Scientist: What is the target?

Colleague: A thioredoxin family protein from Bacillota, possibly just one domain of it. Every structure and binding outcome here is computed, with nothing measured.

Scientist: The target sequence is MRYFAKDENIKKLIHANRVVIMQFGNNSCAPCAAVMAKLEAWRKKHSEVPMYYIPVEEFPNLSAQHGIFSIPAVCLYIDGKCALKIAGYFSLEEFLKKTERYLSIMQNQ

The starting minibinder is NNDAGLTPEERTAKLKGREHHLKINIKAAALMLKGLGEQIRDAVRNGDDIKDIIALIALRAKVFDLAVADIKELKEVQRQLN

In silico complex, binder last:
């Protein structure tokens, strides 16, 4: 999973890719590490979906402006819009099942 | 009492996990409050659109309220651990 860099523009990434997943977290957060590991396992079967990791301690303003007030958090962006956002206590399995449904619909257009 | 049926060791582990999670999010909120405060001050100095400044103030207030709630919960979790 690629770390978001200071010289990148999050709006450009969201709009340049038809689908993108972003995880918000930090390295000292054990639940954040668990979410990252599950996303990386899922990505092995979905290599077409770009994923970015956003360290909240480096990007606090950007995280807050995207409505992230609790970590870990995961966002799915489709066609430049936030389609799914989960934070705090959540089912990553349900998030990924919904993501797969969106991907299937997009393939059948 | 949602701790019914837990051993003392399981209850302590659950509380320590919750304590860890709250501390992480309170630290993240503190960074957000500092960054948004700086952003608001810069926006006022630069003469940015008043609607954008008001939105930043409202966002910072929301972060503050959520952080206060987390601090209150942290104190309660720490009380139960002692």
């Amino acid at each position: 999973m690629r770390y978001f860099a200071k010289d990148e523009n999050i709006k450009k990434l969201i709009h340049a890719n038809r689908v993108v997943i972003m995880q918000f977290g930090n390295n000292s957060c054990a639940p954040c590490a668990a979410v990252m590991a599950k996303l990386e396992a899922w990505r092995k079967k979905h290599s077409e979906v770009p994923m970015y990791y956003i360290p909240v301690e480096e990007f606090p303003n950007l995280s807050a402006q995207h409505g992230i007030f609790s970590i870990p958090a995961v966002c799915l962006y489709i066609d430049g819009k936030c389609a799914l956002k989960i934070a705090g206590y959540f089912s990553l399995e349900e998030f990924l099942k919904k993501t797969e449904r969106y991907l299937s619909i997009m393939q059948n257009q | 009492n949602n701790d019914a049926g837990l051993t003392p060791e399981e209850r302590t582990a659950k509380l320590k996990g919750r304590e860890h999670h709250l501390k992480i999010n309170i630290k993240a909120a503190a960074l957000m409050l500092k960054g948004l405060g700086e952003q608001i001050r810069d926006a006022v100095r630069n003469g940015d659109d008043i609607k954008d400044i008001i939105a930043l103030i409202a966002l910072r207030a929301k972060v503050f309220d959520l952080a206060v709630a987390d601090i209150k919960e942290l104190k309660e979790v720490q009380r139960q651990l002692n």

Where do they meet?

Colleague: The binder's first helix lies across target C29, the stretch from E57 to A64, and the loop carrying F69, S70 and I71. Its second helix covers target A64, Q65 and F69.

Scientist: The first round is A29K, in the first helix, where alanine has no steady target contact. I'm worried it might wreck binding. Should I be?

Colleague: No, it's predicted to enhance binding, and this design becomes the incumbent. The lysine lies against target F69 and hydrogen bonds to its backbone, probably because it spans a gap alanine cannot.

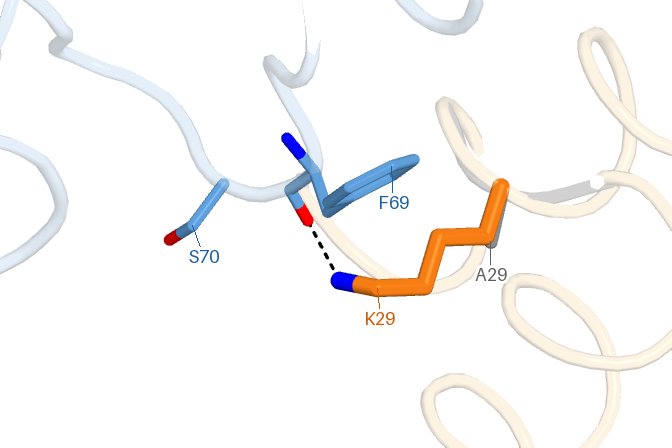
A29K beside target F69 and S70, with the old side chain gray, the new one orange and target residues blue. Only one of the repeated predictions is pictured each time, with dashes for its possible hydrogen bonds; some don't hold up in repeat predictions, and the text doesn't count them.

Scientist: Binder L59, in the second helix, rests on target A64, Q65 and F69. Does L59A impair binding?

Colleague: Yes, predicted binding is severely impaired. Alanine only grazes target N61 and A64, and binder H20, H21 and G35 lose hydrogen bonds, although new contacts form elsewhere. Leucine's bulk likely keeps the whole binder seated.

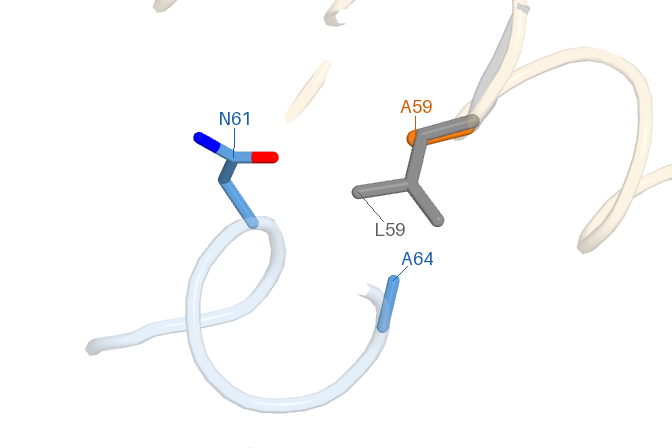
L59A near target N61 and A64, with the old binder laid onto the new pose.

Scientist: What is the expected outcome of M32L? That first-helix methionine touches target P60 and A64.

Colleague: Probably much diminished binding. Leucine keeps target P60 but trades A64 for F69, and the same hydrogen bonds disappear. Its shorter, branched shape may shift the helix.

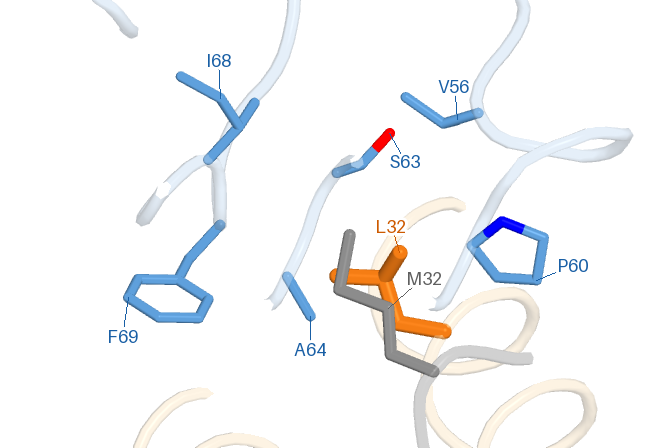
M32L among target P60, A64 and F69.

Scientist: Binder H21 hydrogen bonds to the backbone of target I71, and L59 covers target A64, Q65 and F69. Should I worry about H21V/L59K?

Colleague: Yes, binding is predicted to worsen greatly. Valine meets target P31, lysine only brushes A64 and Q65, and hydrogen bonds to target N61 vanish. Losing leucine is a plausible cause, given L59A, but this round doesn't separate the edits.

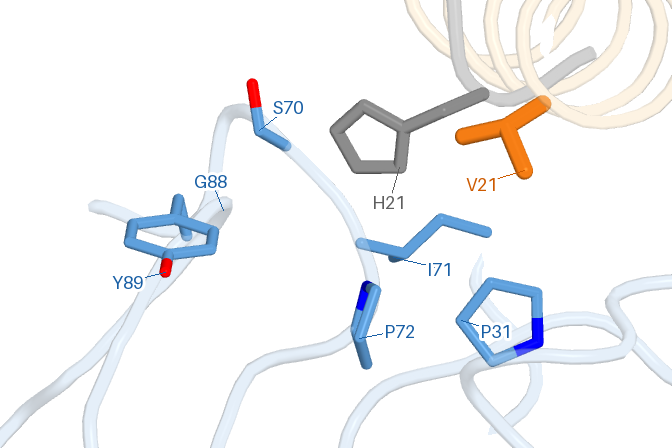
H21V near target P31, I71 and P72.

Scientist: Does M32L/Q39E impair binding? The methionine sits on target P60 and A64, and the glutamine, further along that helix, hydrogen bonds to target N61.

Colleague: Yes, heavily, in the prediction. Glutamate hydrogen bonds to target N61 and Q65, but leucine again swaps A64 for F69, with the same bonds lost elsewhere. Q39E apparently cannot rescue M32L.

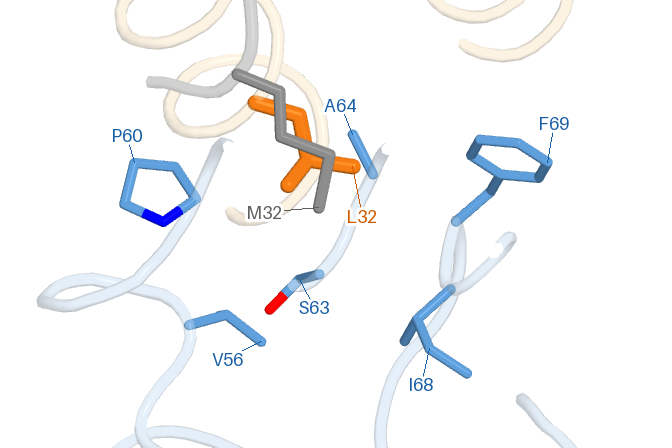
M32L with target P60, A64 and F69.

Scientist: What should I expect from A28F/M32Q? The first-helix alanine hardly reaches target V56, and the methionine still contacts P60 and A64.

Colleague: Improved binding is predicted, so both edits join K29 in the incumbent. Phenylalanine nestles among target V56, S63 and I68 through I71. Glutamine keeps methionine's contacts and hydrogen bonds to the backbone of target I68. Filling a hollow and pairing a backbone group could each help, and neither can take sole credit.

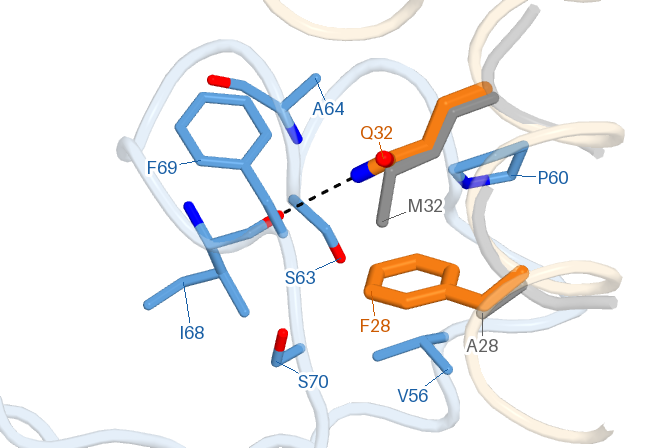
A28F/M32Q among target V56, P60, S63, A64, I68 and F69.

Scientist: Binder V63, in the second helix, leans on target F69. Might V63I wreck binding?

Colleague: No, it seems to leave predicted binding alone. Isoleucine touches the same ring, so its extra carbon apparently adds little. Valine stays.

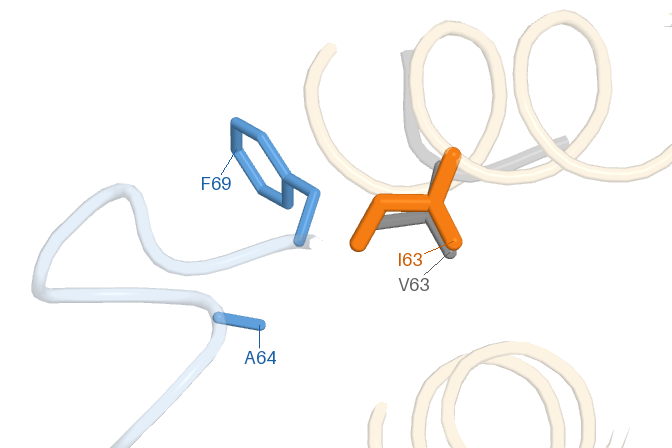
V63I beside target A64 and F69.

Scientist: Does K29R/L36H impair binding? The lysine now hydrogen bonds to target S70 as well as holding F69, while the first-helix leucine skims target N61 and A64.

Colleague: Yes, predicted binding is far worse. The binder can't be placed reliably, so there are no contacts to explain the loss or tell which edit causes it.

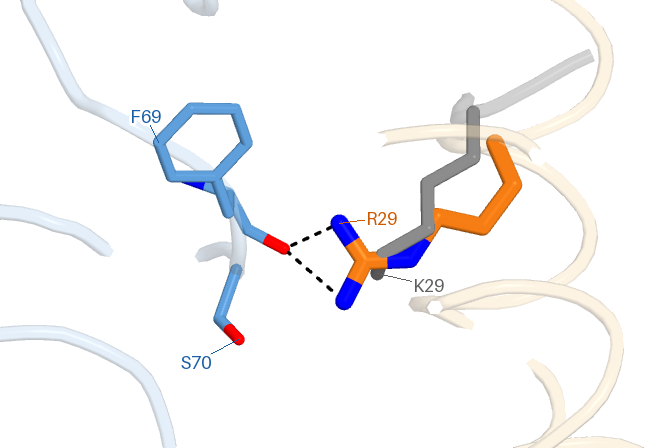
K29R with target F69 and S70.

Scientist: Binder K27, in the first helix, forms a salt bridge with target E57. What is the expected outcome of K27R?

Colleague: Probably unchanged binding, and lysine stays. Arginine finds no lasting target contact, which suggests the salt bridge contributes little.

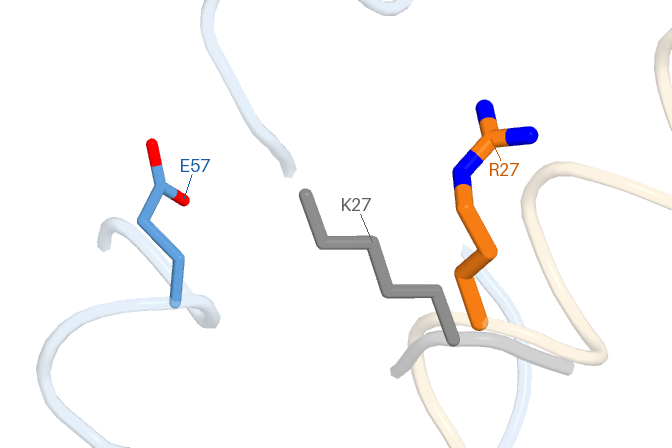
K27R near target E57.

Scientist: H21M replaces the first-helix histidine that bonds to the backbone of target I71. Should I be worried?

Colleague: No, it's predicted to enhance binding, and M21 enters the incumbent. Methionine settles against target C29 and P31. Covering that nonpolar patch seems worth more than the hydrogen bond.

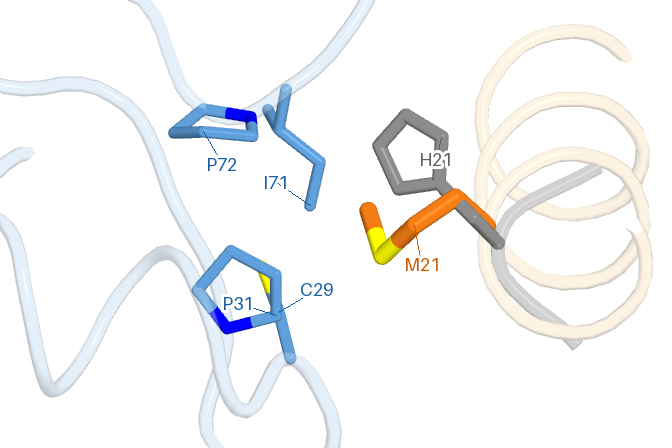
H21M among target C29, P31, I71 and P72.

Scientist: With that methionine on target C29 and P31, does M21L impair binding?

Colleague: No, modelled binding is left intact. Leucine contacts target P31 and P72, so this patch appears to accept different nonpolar shapes. The incumbent keeps methionine.

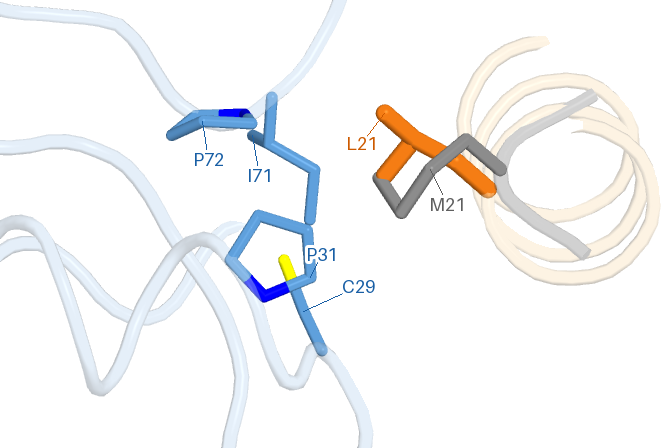
M21L beside target C29, P31 and P72.

Scientist: What is expected of F28Y? The binder's ring sits among target V56, S63 and I68 through I71.

Colleague: Probably diminished binding. Tyrosine keeps those neighbors and adds a hydrogen bond to the backbone of target I68, so the contacts don't explain it. Perhaps burying the hydroxyl costs more than the bond repays.

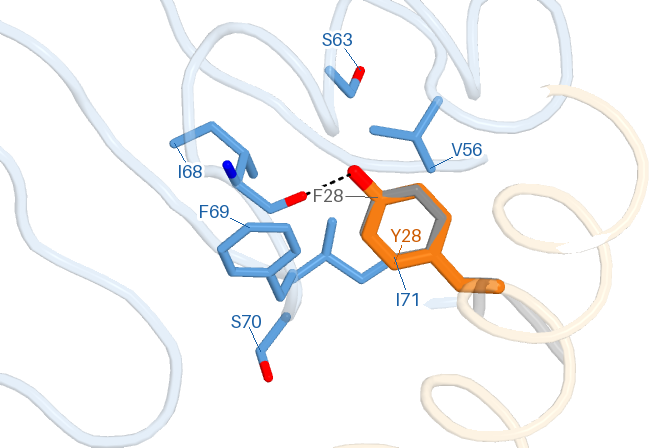
F28Y among target V56, S63 and I68 through I71.

Scientist: Binder R18, early in the first helix, has no stable partner on the target. Is R18I cause for worry?

Colleague: No, predicted binding hardly moves. Isoleucine reaches target Y89, but that outlying contact seems to offer little, and arginine stays.

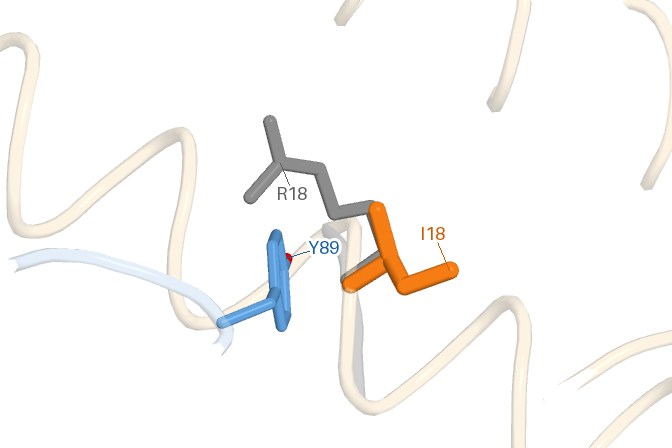
R18I beside target Y89.

Scientist: The backbone of binder G35, in the first helix, hydrogen bonds to target N61. Does G35D impair binding?

Colleague: Yes, computed binding is impaired. Aspartate presses on target P60 and N61 in place of that bond, and binder L59 loses target Q65. Glycine probably allows a closer approach.

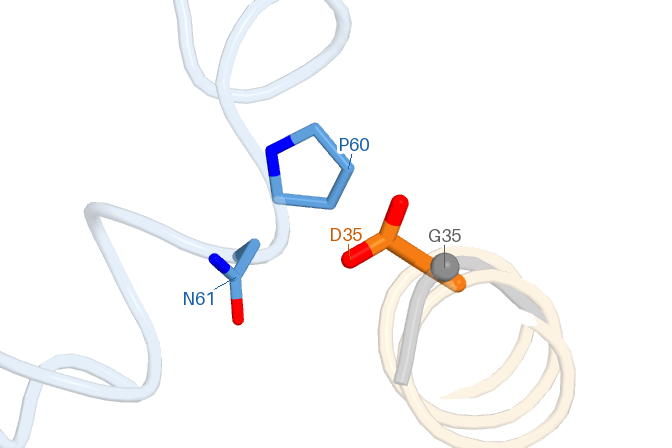
G35D beside target P60 and N61.

Scientist: What is the expected outcome of K29F? The lysine lies on target F69, bonding to its backbone and to S70.

Colleague: Probably greatly diminished binding. Phenylalanine still touches target F69 but can't make those bonds, and binder N25 loses its hold on target S70 and I71. Lysine's polar tip seems to matter beyond its packing.

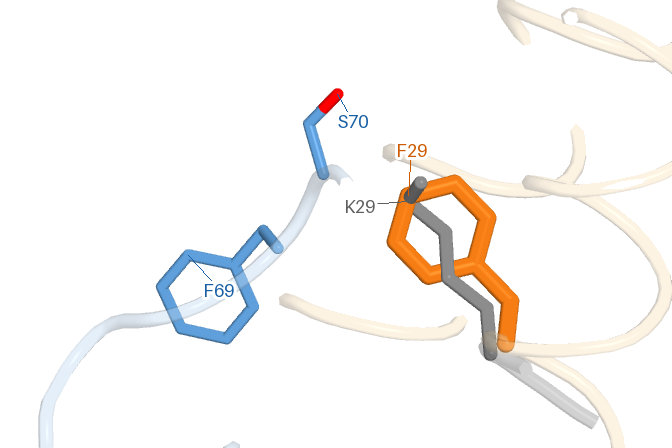
K29F beside target F69 and S70.

Scientist: Binder L66, in the second helix, also touches target F69. I'm worried about L66F. Should I be?

Colleague: No, binding is predicted to stay about the same. Phenylalanine keeps that contact, with no apparent benefit from pairing rings, so leucine remains.

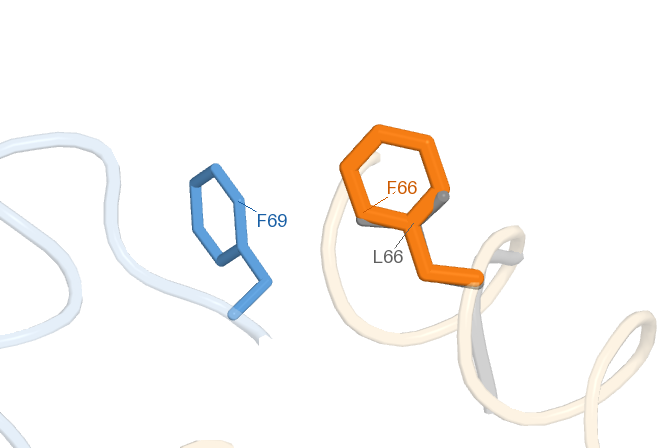
L66F beside target F69.

Scientist: Does Q32W impair binding? The glutamine rests on target P60 and A64 and bonds to the backbone of I68.

Colleague: Yes, predicted binding falls sharply. Tryptophan touches target P60, A64 and F69 but lacks the hydrogen bond, and binder F28 loses target S63, I68 and F69. The bulky side chain likely pries its neighbor from the hollow.

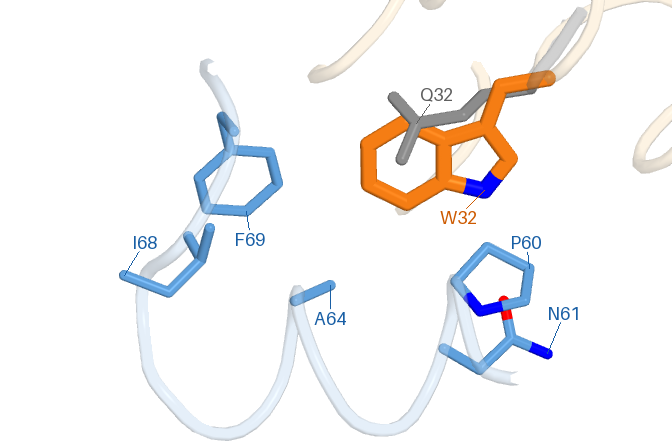
Q32W near target P60, A64, I68 and F69, with the old binder laid onto the new pose.

Scientist: Which design comes out best overall?

Colleague: The incumbent carrying H21M/A28F/A29K/M32Q. It is predicted to bind far better than the start, with a confidently modelled interface.

Its sequence is NNDAGLTPEERTAKLKGREHMLKINIKFKALQLKGLGEQIRDAVRNGDDIKDIIALIALRAKVFDLAVADIKELKEVQRQLN

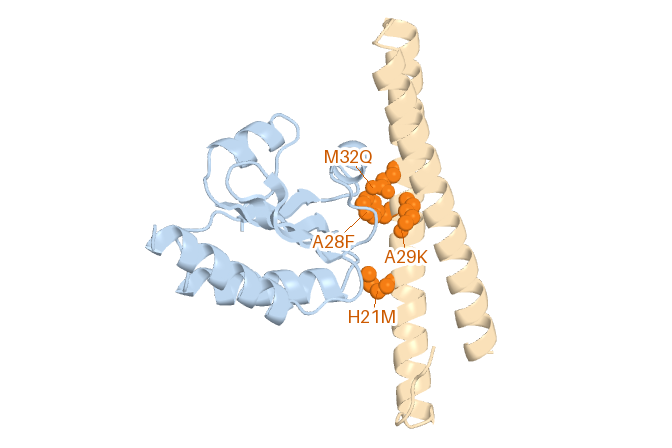
The final complex, with the target pale blue, the binder pale orange and side chains that differ from the start as orange spheres.

Scientist: So what does this target want from a binder?

Colleague: The predictions favor a first helix that both packs against and hydrogen bonds to the target's I68 to I71 loop. On the binder, that means phenylalanine at 28 together with slender glutamine at 32, lysine at 29, and N25 keeping its backbone bond. They also favor methionine or leucine at 21 against target P31, glycine at 35 beside target N61, and leucine at 59 anchoring the second helix. Binder positions 18, 27, 63 and 66 tolerate the edits tried, without clear gain.

They disfavor shrinking binder residue 59, leucine or tryptophan at 32, tyrosine at 28, phenylalanine at 29 and aspartate at 35. A new contact seems to be a poor trade when it unseats the ones around it.